# Side-chain preferences of a nanobody modelled against cysteine-rich DPF motif domain-containing protein 1

A loop phenylalanine, surrounded by binder side chains, is the most distinctive residue of the site examined here on the metazoan cysteine-rich DPF motif domain-containing protein 1. The binder is a 126-residue nanobody. All structures and outcomes below are computed predictions, plausible but not confirmed by measurement.

Target sequence: MDLEESRPKGVFECELCRLSVPYTYFGQRPPNSHSVVLLEQCFITKDPFTPDKEKFLILGSPCSLCEKAVCVGTECSLFYSKRFCLPCVLQHRDDFPPEIQQEVDKRKAQKKS

Starting nanobody: QVQLVESGGGLVQPGGSLRLSCAASGFPPEFLSDDRMGWFRQAPGQGLEAVAAINLVSGRTYYADSVKGRFTISRDNSKNTLYLQMNSLRAEDTAVYYCAALREDPENPGAYNLYWGQGTLVTVSS

This is the structural model for those sequences.
């Protein structure tokens, strides 16, 4: 467990697409949202498009296999109970259900064009 | 899964105009009430800045103060395409512009998954 200052700020960087975004919190219990518990630890930031302080954006999570920080973008990761980077899904393809295998194949085909 | 592809960036002189486009796919047939699309930008050596957004259900818009009156966000529902009309461009508008989708997480109200494209470069230079 890392102890952070009362107002920590860091930069989330997707290790695949290199998108770099400031985040305000990493964890499962966003500090300004009541009764929300995320399914996994996520990098989050406040929603800049609304004055509602309880709203937040999910930027990404560590991959559940390799722990690389990856954004939620469809070319970088997918969510199946928890977040997996696409390289890990491809490397461990047979460990995923057929529908996930098909989804990954669609994404590869779209990226090539 | 949501996919976003931006286009329309380029080199333009100060005072000029550009129109950015974002082709979106993979949205479910129904939007949740606060699902939005928008634009972020990142200038060289700077952090990411929110530029504009539009609610996919209500059509309500948001603009950063730095672009109000100069930029207009709009959406073509029939083609699921988002636009950013940028007028009266200034040198400080130079940045990579990213189309983004904010999809409400149905299990966590108030949480939005942020999806983005690869970005399109806009350079405003004499």
């Amino acid at each position: 467990m890392d102890l952070e200052e009362s107002r920590p700020k860091g930069v989330f960087e997707c290790e695949l697409c290199r998108l770099s975004v400031p985040y305000t919190y990493f964890g499962q219990r966003p500090p300004n949202s009541h009764s929300v518990v995320l399914l996994e630890q996520c990098f989050i930031t406040k929603d800049p498009f609304t004055p509602d302080k309880e709203k937040f954006l999910i930027l990404g999570s560590p991959c559940s296999l390799c722990e690389k920080a990856v954004c939620v973008g469809t070319e970088c990761s997918l969510f199946y109970s928890k977040r997996f980077c696409l390289p890990c899904v491809l490397q461990h393809r047979d460990d995923f259900p057929p529908e996930i295998q098909q989804e990954v194949d669609k994404r590869k085909a779209q990226k090539k064009s | 899964q949501v996919q976003l592809v931006e286009s329309g960036g380029g080199l333009v002189q100060p005072g000029g105009s550009l129109r950015l486009s974002c082709a979106a796919s993979g949205f479910p047939p129904e939007f949740l009430s606060d699902d939005r699309m928008g634009w972020f930008r990142q200038a060289p050596g700077q952090g990411l800045e929110a530029v504009a957004a539009i609610n996919l259900v209500s059509g309500r818009t948001y603009y950063a103060d730095s672009v109000k009156g100069r930029f207009t966000i709009s959406r073509d529902n029939s083609k699921n395409t988002l636009y950013l009309q940028m007028n009266s461009l200034r040198a400080e508008d130079t940045a990579v512009y990213y189309c983004a989708a904010l999809r409400e997480d149905p299990e966590n109200p108030g949480a939005y998954n942020l999806y983005w494209g690869q970005g399109t470069l806009v350079t405003v230079s004499s």

Numbering is sequential along each chain and follows no antibody scheme. The phenylalanine, target F49, meets the binder's framework and two of its binding loops, CDR2 and CDR3. CDR1 forms salt bridges with target D47 and K55, while CDR3 pairs backbone to backbone with the target strand at F56 and I58. Each trial makes one mutation in the running best, initially the starting nanobody, and is judged against it.

Trial 1. A53L enlarges a CDR2 alanine that rests against target F49. With A53L, the predicted association of this binder with the target deteriorates. The variant has no reliable pose, so the reason is an inference: there may be little room beside the phenyl ring for more than a methyl group.

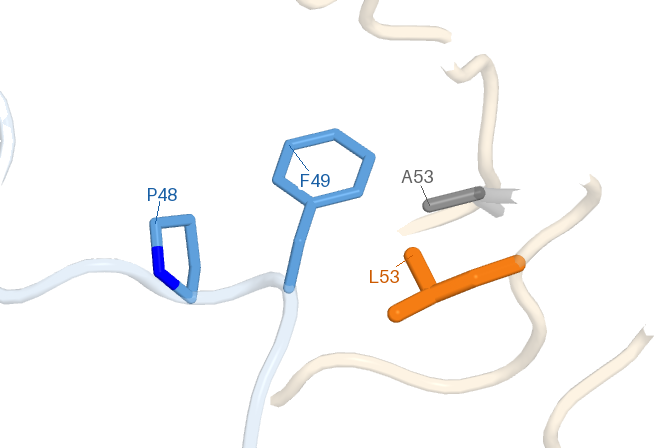
A53L beside target P48 and F49, with the old side chain in gray, the new one in orange and target residues in blue. Here and below, any dashes link polar atoms that lie close in one sampled model; the text goes by what most predictions agree on, which may be fewer bonds.

Trial 2. R36Y replaces the CDR1 arginine that forms a salt bridge with target D47. All told, the R36Y variant is predicted to bind the target far more weakly. Its placement is uncertain, but a neutral tyrosine cannot pair charges with the aspartate, which probably accounts for the loss.

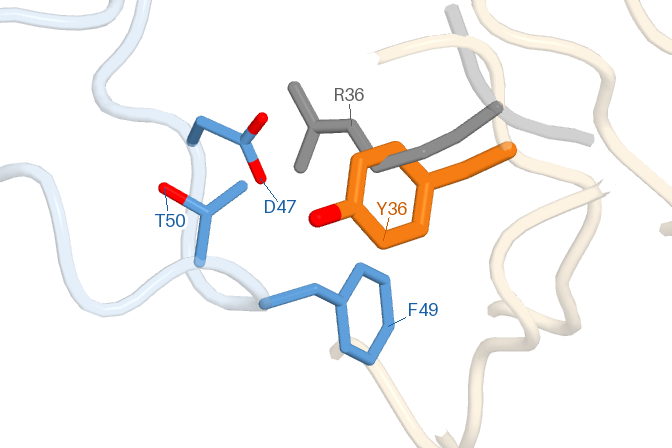
R36Y with target D47, F49 and T50.

Trial 3. A53W puts tryptophan in place of the CDR2 alanine touching target F49. Introducing A53W into the binder lowers its computed affinity. No dependable binding geometry emerges. Although aromatic rings can stack, the indole, like leucine, seems too large for this position.

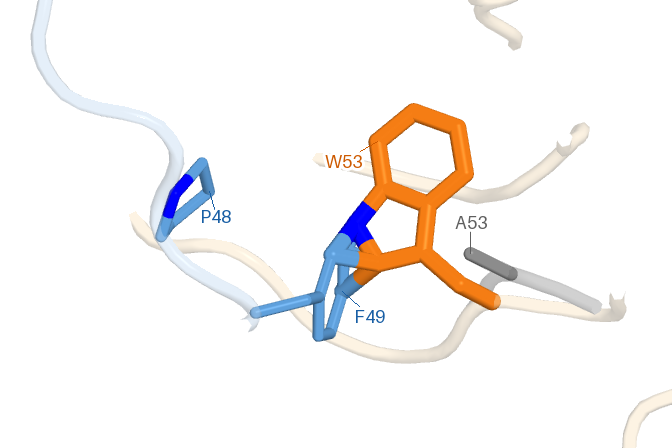
A53W with target P48 and F49.

Trial 4. A111L lengthens a CDR3 side chain that lies against target F56. The variant's predicted affinity stays about level with the running best, and alanine is retained. Leucine contacts target I58 instead, apparently trading one hydrophobic contact for another of similar worth.

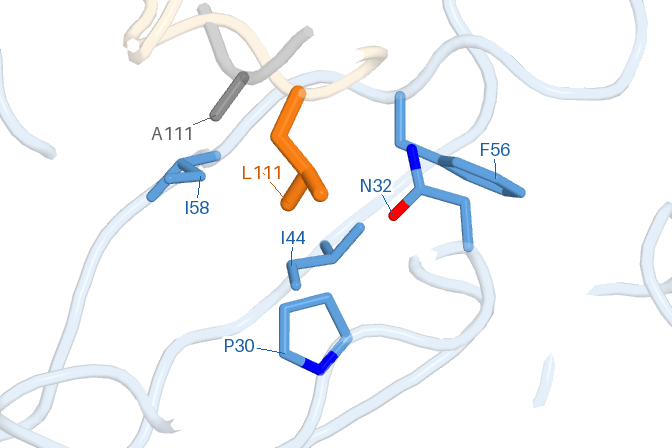
A111L among target residues including I44, F56 and I58.

Trial 5. E107Y changes a CDR3 glutamate that only grazes target L39. When E107Y is applied, binding is expected to strengthen, and the variant becomes the running best. Tyrosine lightly brushes both L39 and F79 of the target. These contacts are slight, but an aromatic ring plausibly suits such nonpolar neighbours better than a carboxylate does.

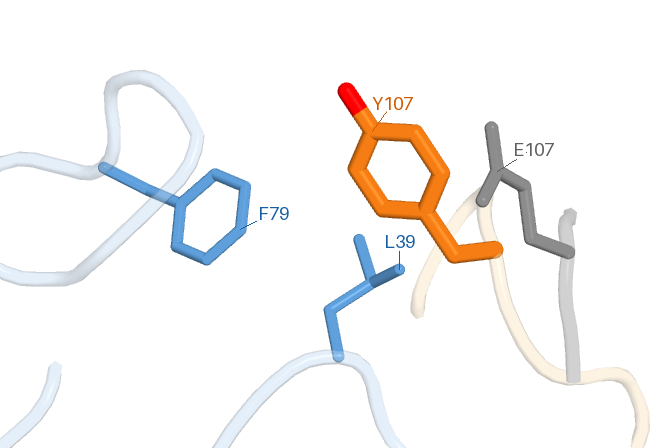
E107Y near target L39 and F79.

Trial 6. L114W alters a CDR3 leucine that packs against target L57 and L59 and shares a backbone hydrogen bond with target I58. Overall, the variant is predicted to bind much more weakly. It cannot be placed on the target with confidence; the indole may be too bulky where the two backbones run so close.

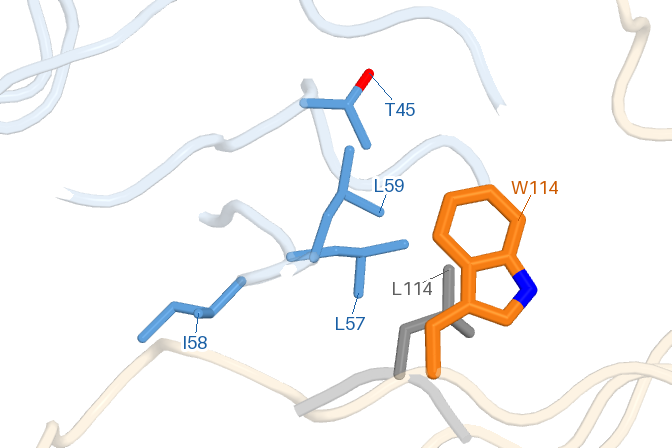
L114W with target T45, L57, I58 and L59.

Trial 7. L114I exchanges the same leucine, lying against target L57 and L59, for its isomer. Introducing L114I raises the modelled affinity greatly, and the mutation is carried forward. Isoleucine keeps the same partners and backbone bond, while binder Y98 loses contact with target L19, so the contacts do not explain the gain. One possibility is that a β-branched side chain favors the extended backbone needed for strand pairing.

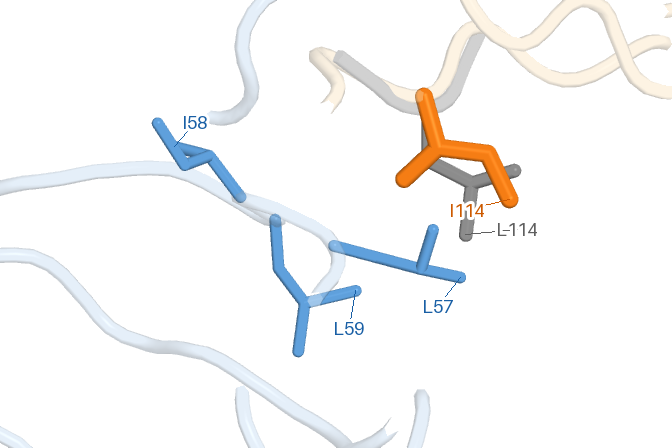
L114I alongside target L57, I58 and L59.

Trial 8. R36L substitutes leucine for the CDR1 arginine paired with target D47. The variant's predicted affinity sinks far below the running best. No trustworthy pose results. Leucine offers the carboxylate neither charge nor hydrogen bonds, which suggests that hydrophobic bulk cannot replace the salt bridge.

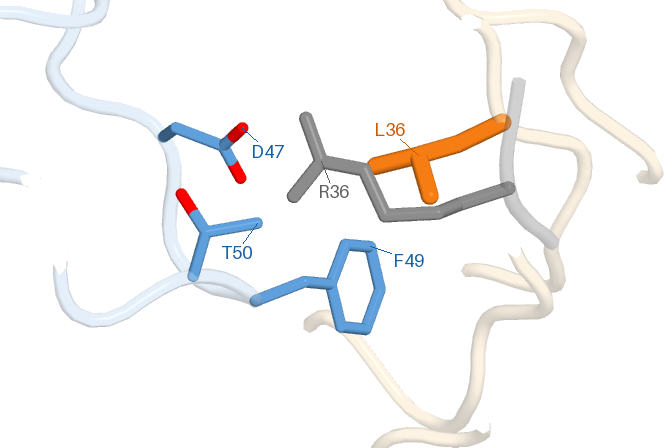
R36L with target D47, F49 and T50.

Trial 9. Y62L replaces a CDR2 tyrosine that leans on target F49 and hydrogen-bonds to the backbone of target P48. When Y62L is applied, binding is expected to weaken. Leucine still reaches F49 but cannot make the hydrogen bond, and binder L102 loses its own contact with that ring. Either loss could loosen the hold on this target loop.

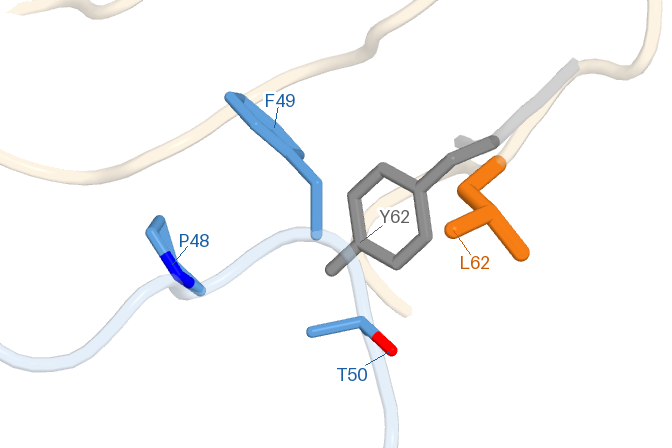
Y62L beside target P48, F49 and T50.

Trial 10. D34W changes the CDR1 aspartate that forms a salt bridge with target K55. With D34W, the predicted association deteriorates sharply. The variant's own pose is unreliable; loss of the charge pair is a likely cause, although the added bulk may also matter.

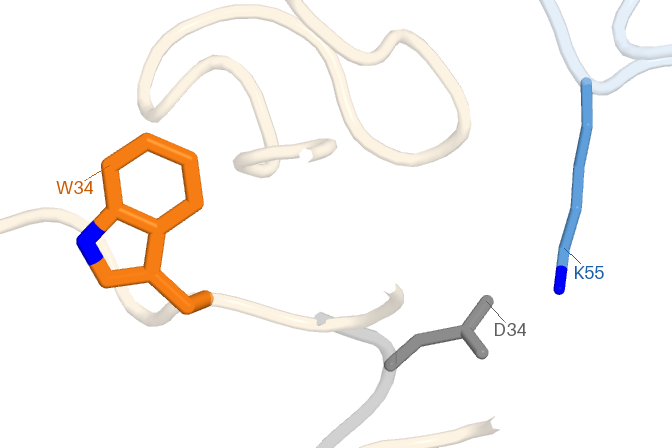
D34W near target K55, with the variant superimposed on the earlier design's pose.

Trial 11. G110R adds a side chain to a CDR3 glycine whose backbone hydrogen-bonds to that of target F56. All told, the G110R variant is predicted to bind more strongly, and it becomes the running best. Arginine preserves the backbone bond while packing against target E54 and forming a salt bridge with it. The gain probably comes from adding a charge pair without disturbing the strand pairing.

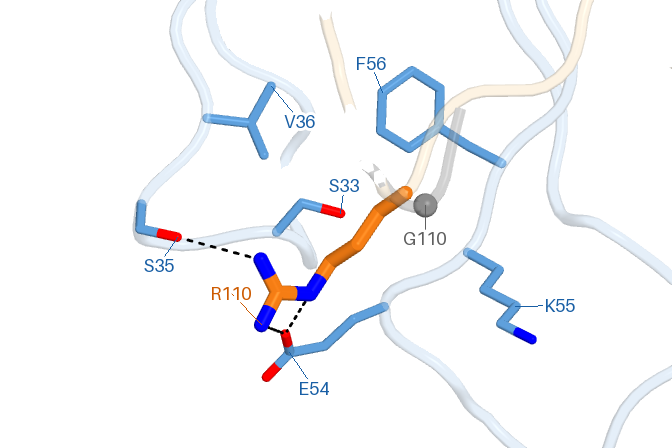
G110R among target residues including E54, K55 and F56.

Trial 12. Y112F removes the hydroxyl from a CDR3 tyrosine that rests on target K55 and makes backbone hydrogen bonds with target F56 and I58. Introducing Y112F leaves the computed affinity about the same, and tyrosine stays. Phenylalanine reproduces all these contacts, suggesting that the hydroxyl contributes little.

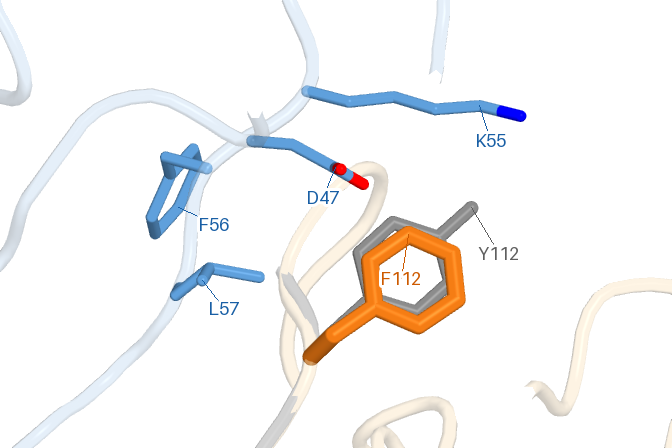
Y112F with target D47, K55, F56 and L57.

Trial 13. R36N places a short, neutral amide where the CDR1 arginine bridges to target D47. The variant's predicted affinity falls far below the running best. Asparagine finds no stable partner on the target. Elsewhere, binder Y112 gains a hydrogen bond to target K55, and binder W116 loses contact with target V21. Polarity alone appears insufficient without arginine's reach and charge.

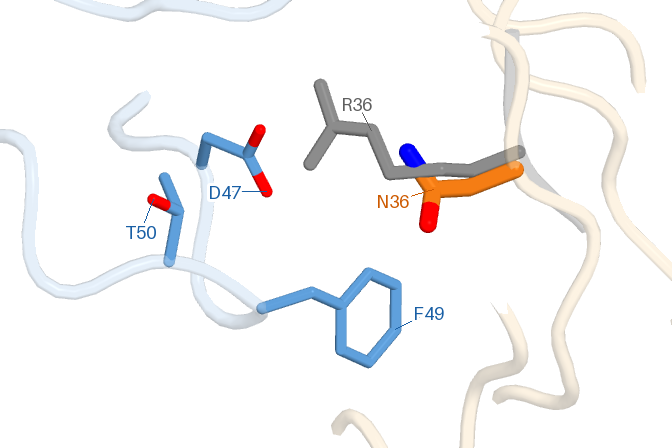
R36N with target D47, F49 and T50.

Trial 14. I114Y replaces the CDR3 isoleucine that touches target L57 and L59 and pairs with the backbone of target I58. When I114Y is applied, binding is expected to weaken greatly. Tyrosine still meets both leucines, but the backbone bond disappears. Binder Q1 also loses its packing against target T74 and R107, and binder V2 its hydrogen bond to T74, suggesting that the ring shifts how the nanobody sits.

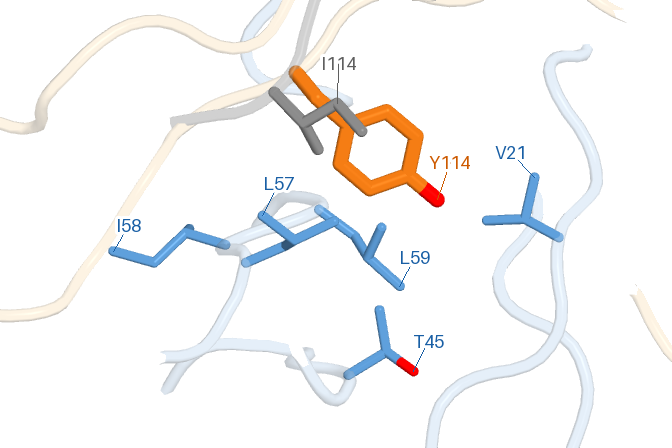
I114Y among target residues including L57, I58 and L59.

Trial 15. R103I changes a CDR3 arginine that has no persistent contact with the target. With R103I, the predicted association seems to hold, and the mutation is not kept. Isoleucine likewise finds no lasting partner, which probably explains the tolerance. Binder D105 gains a contact with target I58, to no evident benefit.

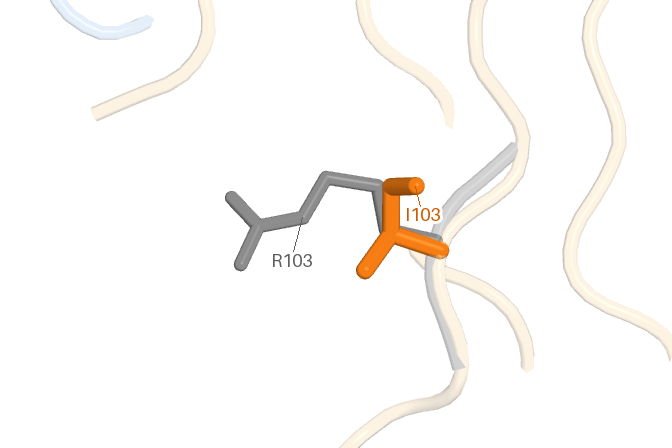
R103I, with no target residue near enough to be drawn.

Trial 16. N108P puts proline in place of a CDR3 asparagine that lies against target V36. Overall, the N108P variant is predicted to bind far more weakly. Proline contacts target L38 instead, and binder Y107 loses target F79, although binder Y112 gains a hydrogen bond to target K55. Proline restricts the backbone and lacks an amide hydrogen, so it may reshape the loop.

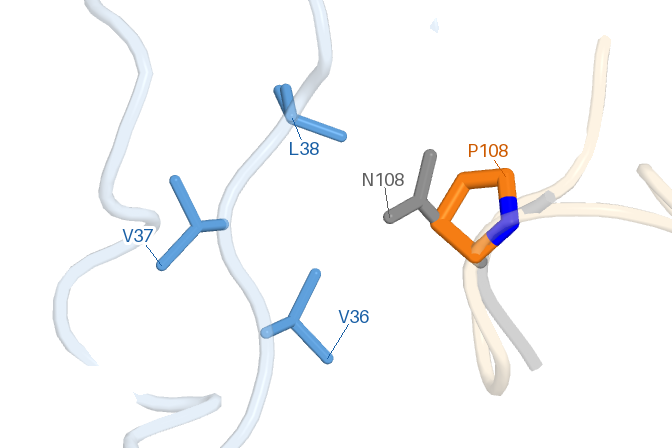
N108P beside target V36, V37 and L38.

Trial 17. I114W substitutes tryptophan for the isoleucine packed against target L57 and L59 and backbone-bonded to target I58. Introducing I114W lowers the modelled affinity steeply. The indole touches both leucines and also target V21, but the backbone bond is lost. As with tyrosine, a large ring seems to hold the chains apart, and the extra packing does not compensate.

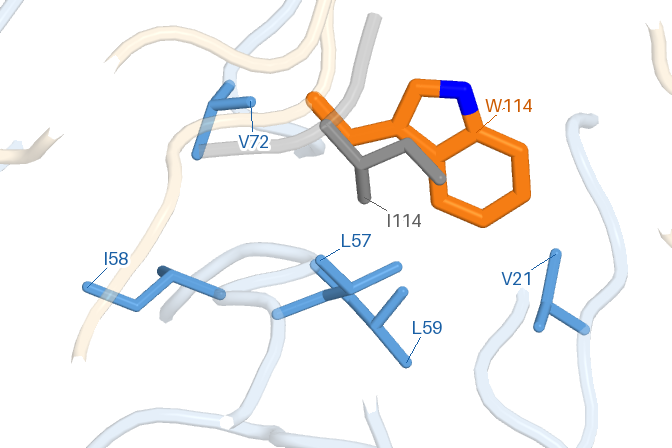
I114W with target V21, L57, I58, L59 and V72.

Trial 18. Y107W enlarges the CDR3 tyrosine, which by now packs against target L39 and F79. The variant's predicted affinity remains roughly level with the running best, so tyrosine is retained. Tryptophan meets the same two residues, suggesting that either ring covers this patch adequately.

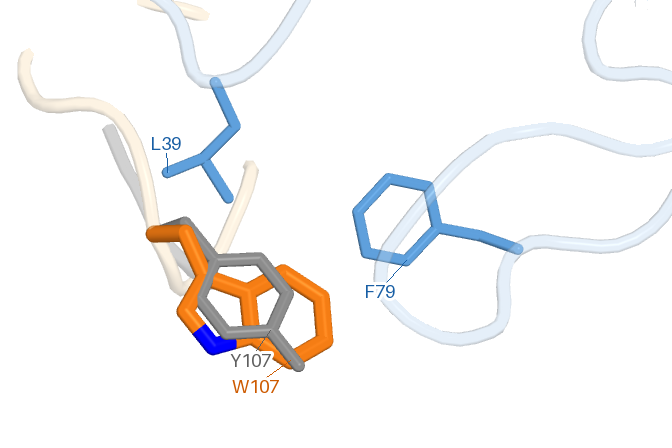
Y107W near target L39 and F79.

The best design overall is E107Y+L114I+G110R. Its interface is modelled with confidence, and it is predicted to bind far more strongly than the starting nanobody.

Final sequence: QVQLVESGGGLVQPGGSLRLSCAASGFPPEFLSDDRMGWFRQAPGQGLEAVAAINLVSGRTYYADSVKGRFTISRDNSKNTLYLQMNSLRAEDTAVYYCAALREDPYNPRAYNIYWGQGTLVTVSS

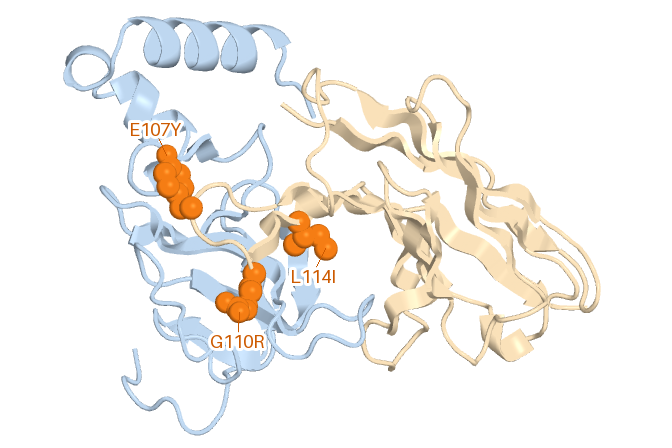
The final complex, with the target in pale blue, the binder in pale orange and the side chains that differ from the start as orange spheres.

The predictions favor a binder whose CDR3 pairs with the target backbone at F56 and I58 through binder positions 110, 112 and 114. At 114 they prefer an aliphatic side chain against target L57 and L59, with isoleucine well ahead of leucine. They also favor complementary charges: binder R36 opposite target D47, binder D34 opposite target K55, and binder R110 opposite target E54. Target F49 is best served, among the residues tried, by a small alanine at binder position 53 and tyrosine at 62, while target L39 and F79 suit an aromatic ring at binder position 107.

The changes to avoid, on these predictions, are large side chains at binder position 53, aromatic rings at 114, proline at 108, leucine at 62 and replacement of the charged residues at 34 or 36. The binder mutations R103I, A111L and Y112F appear tolerated but offer no predicted advantage.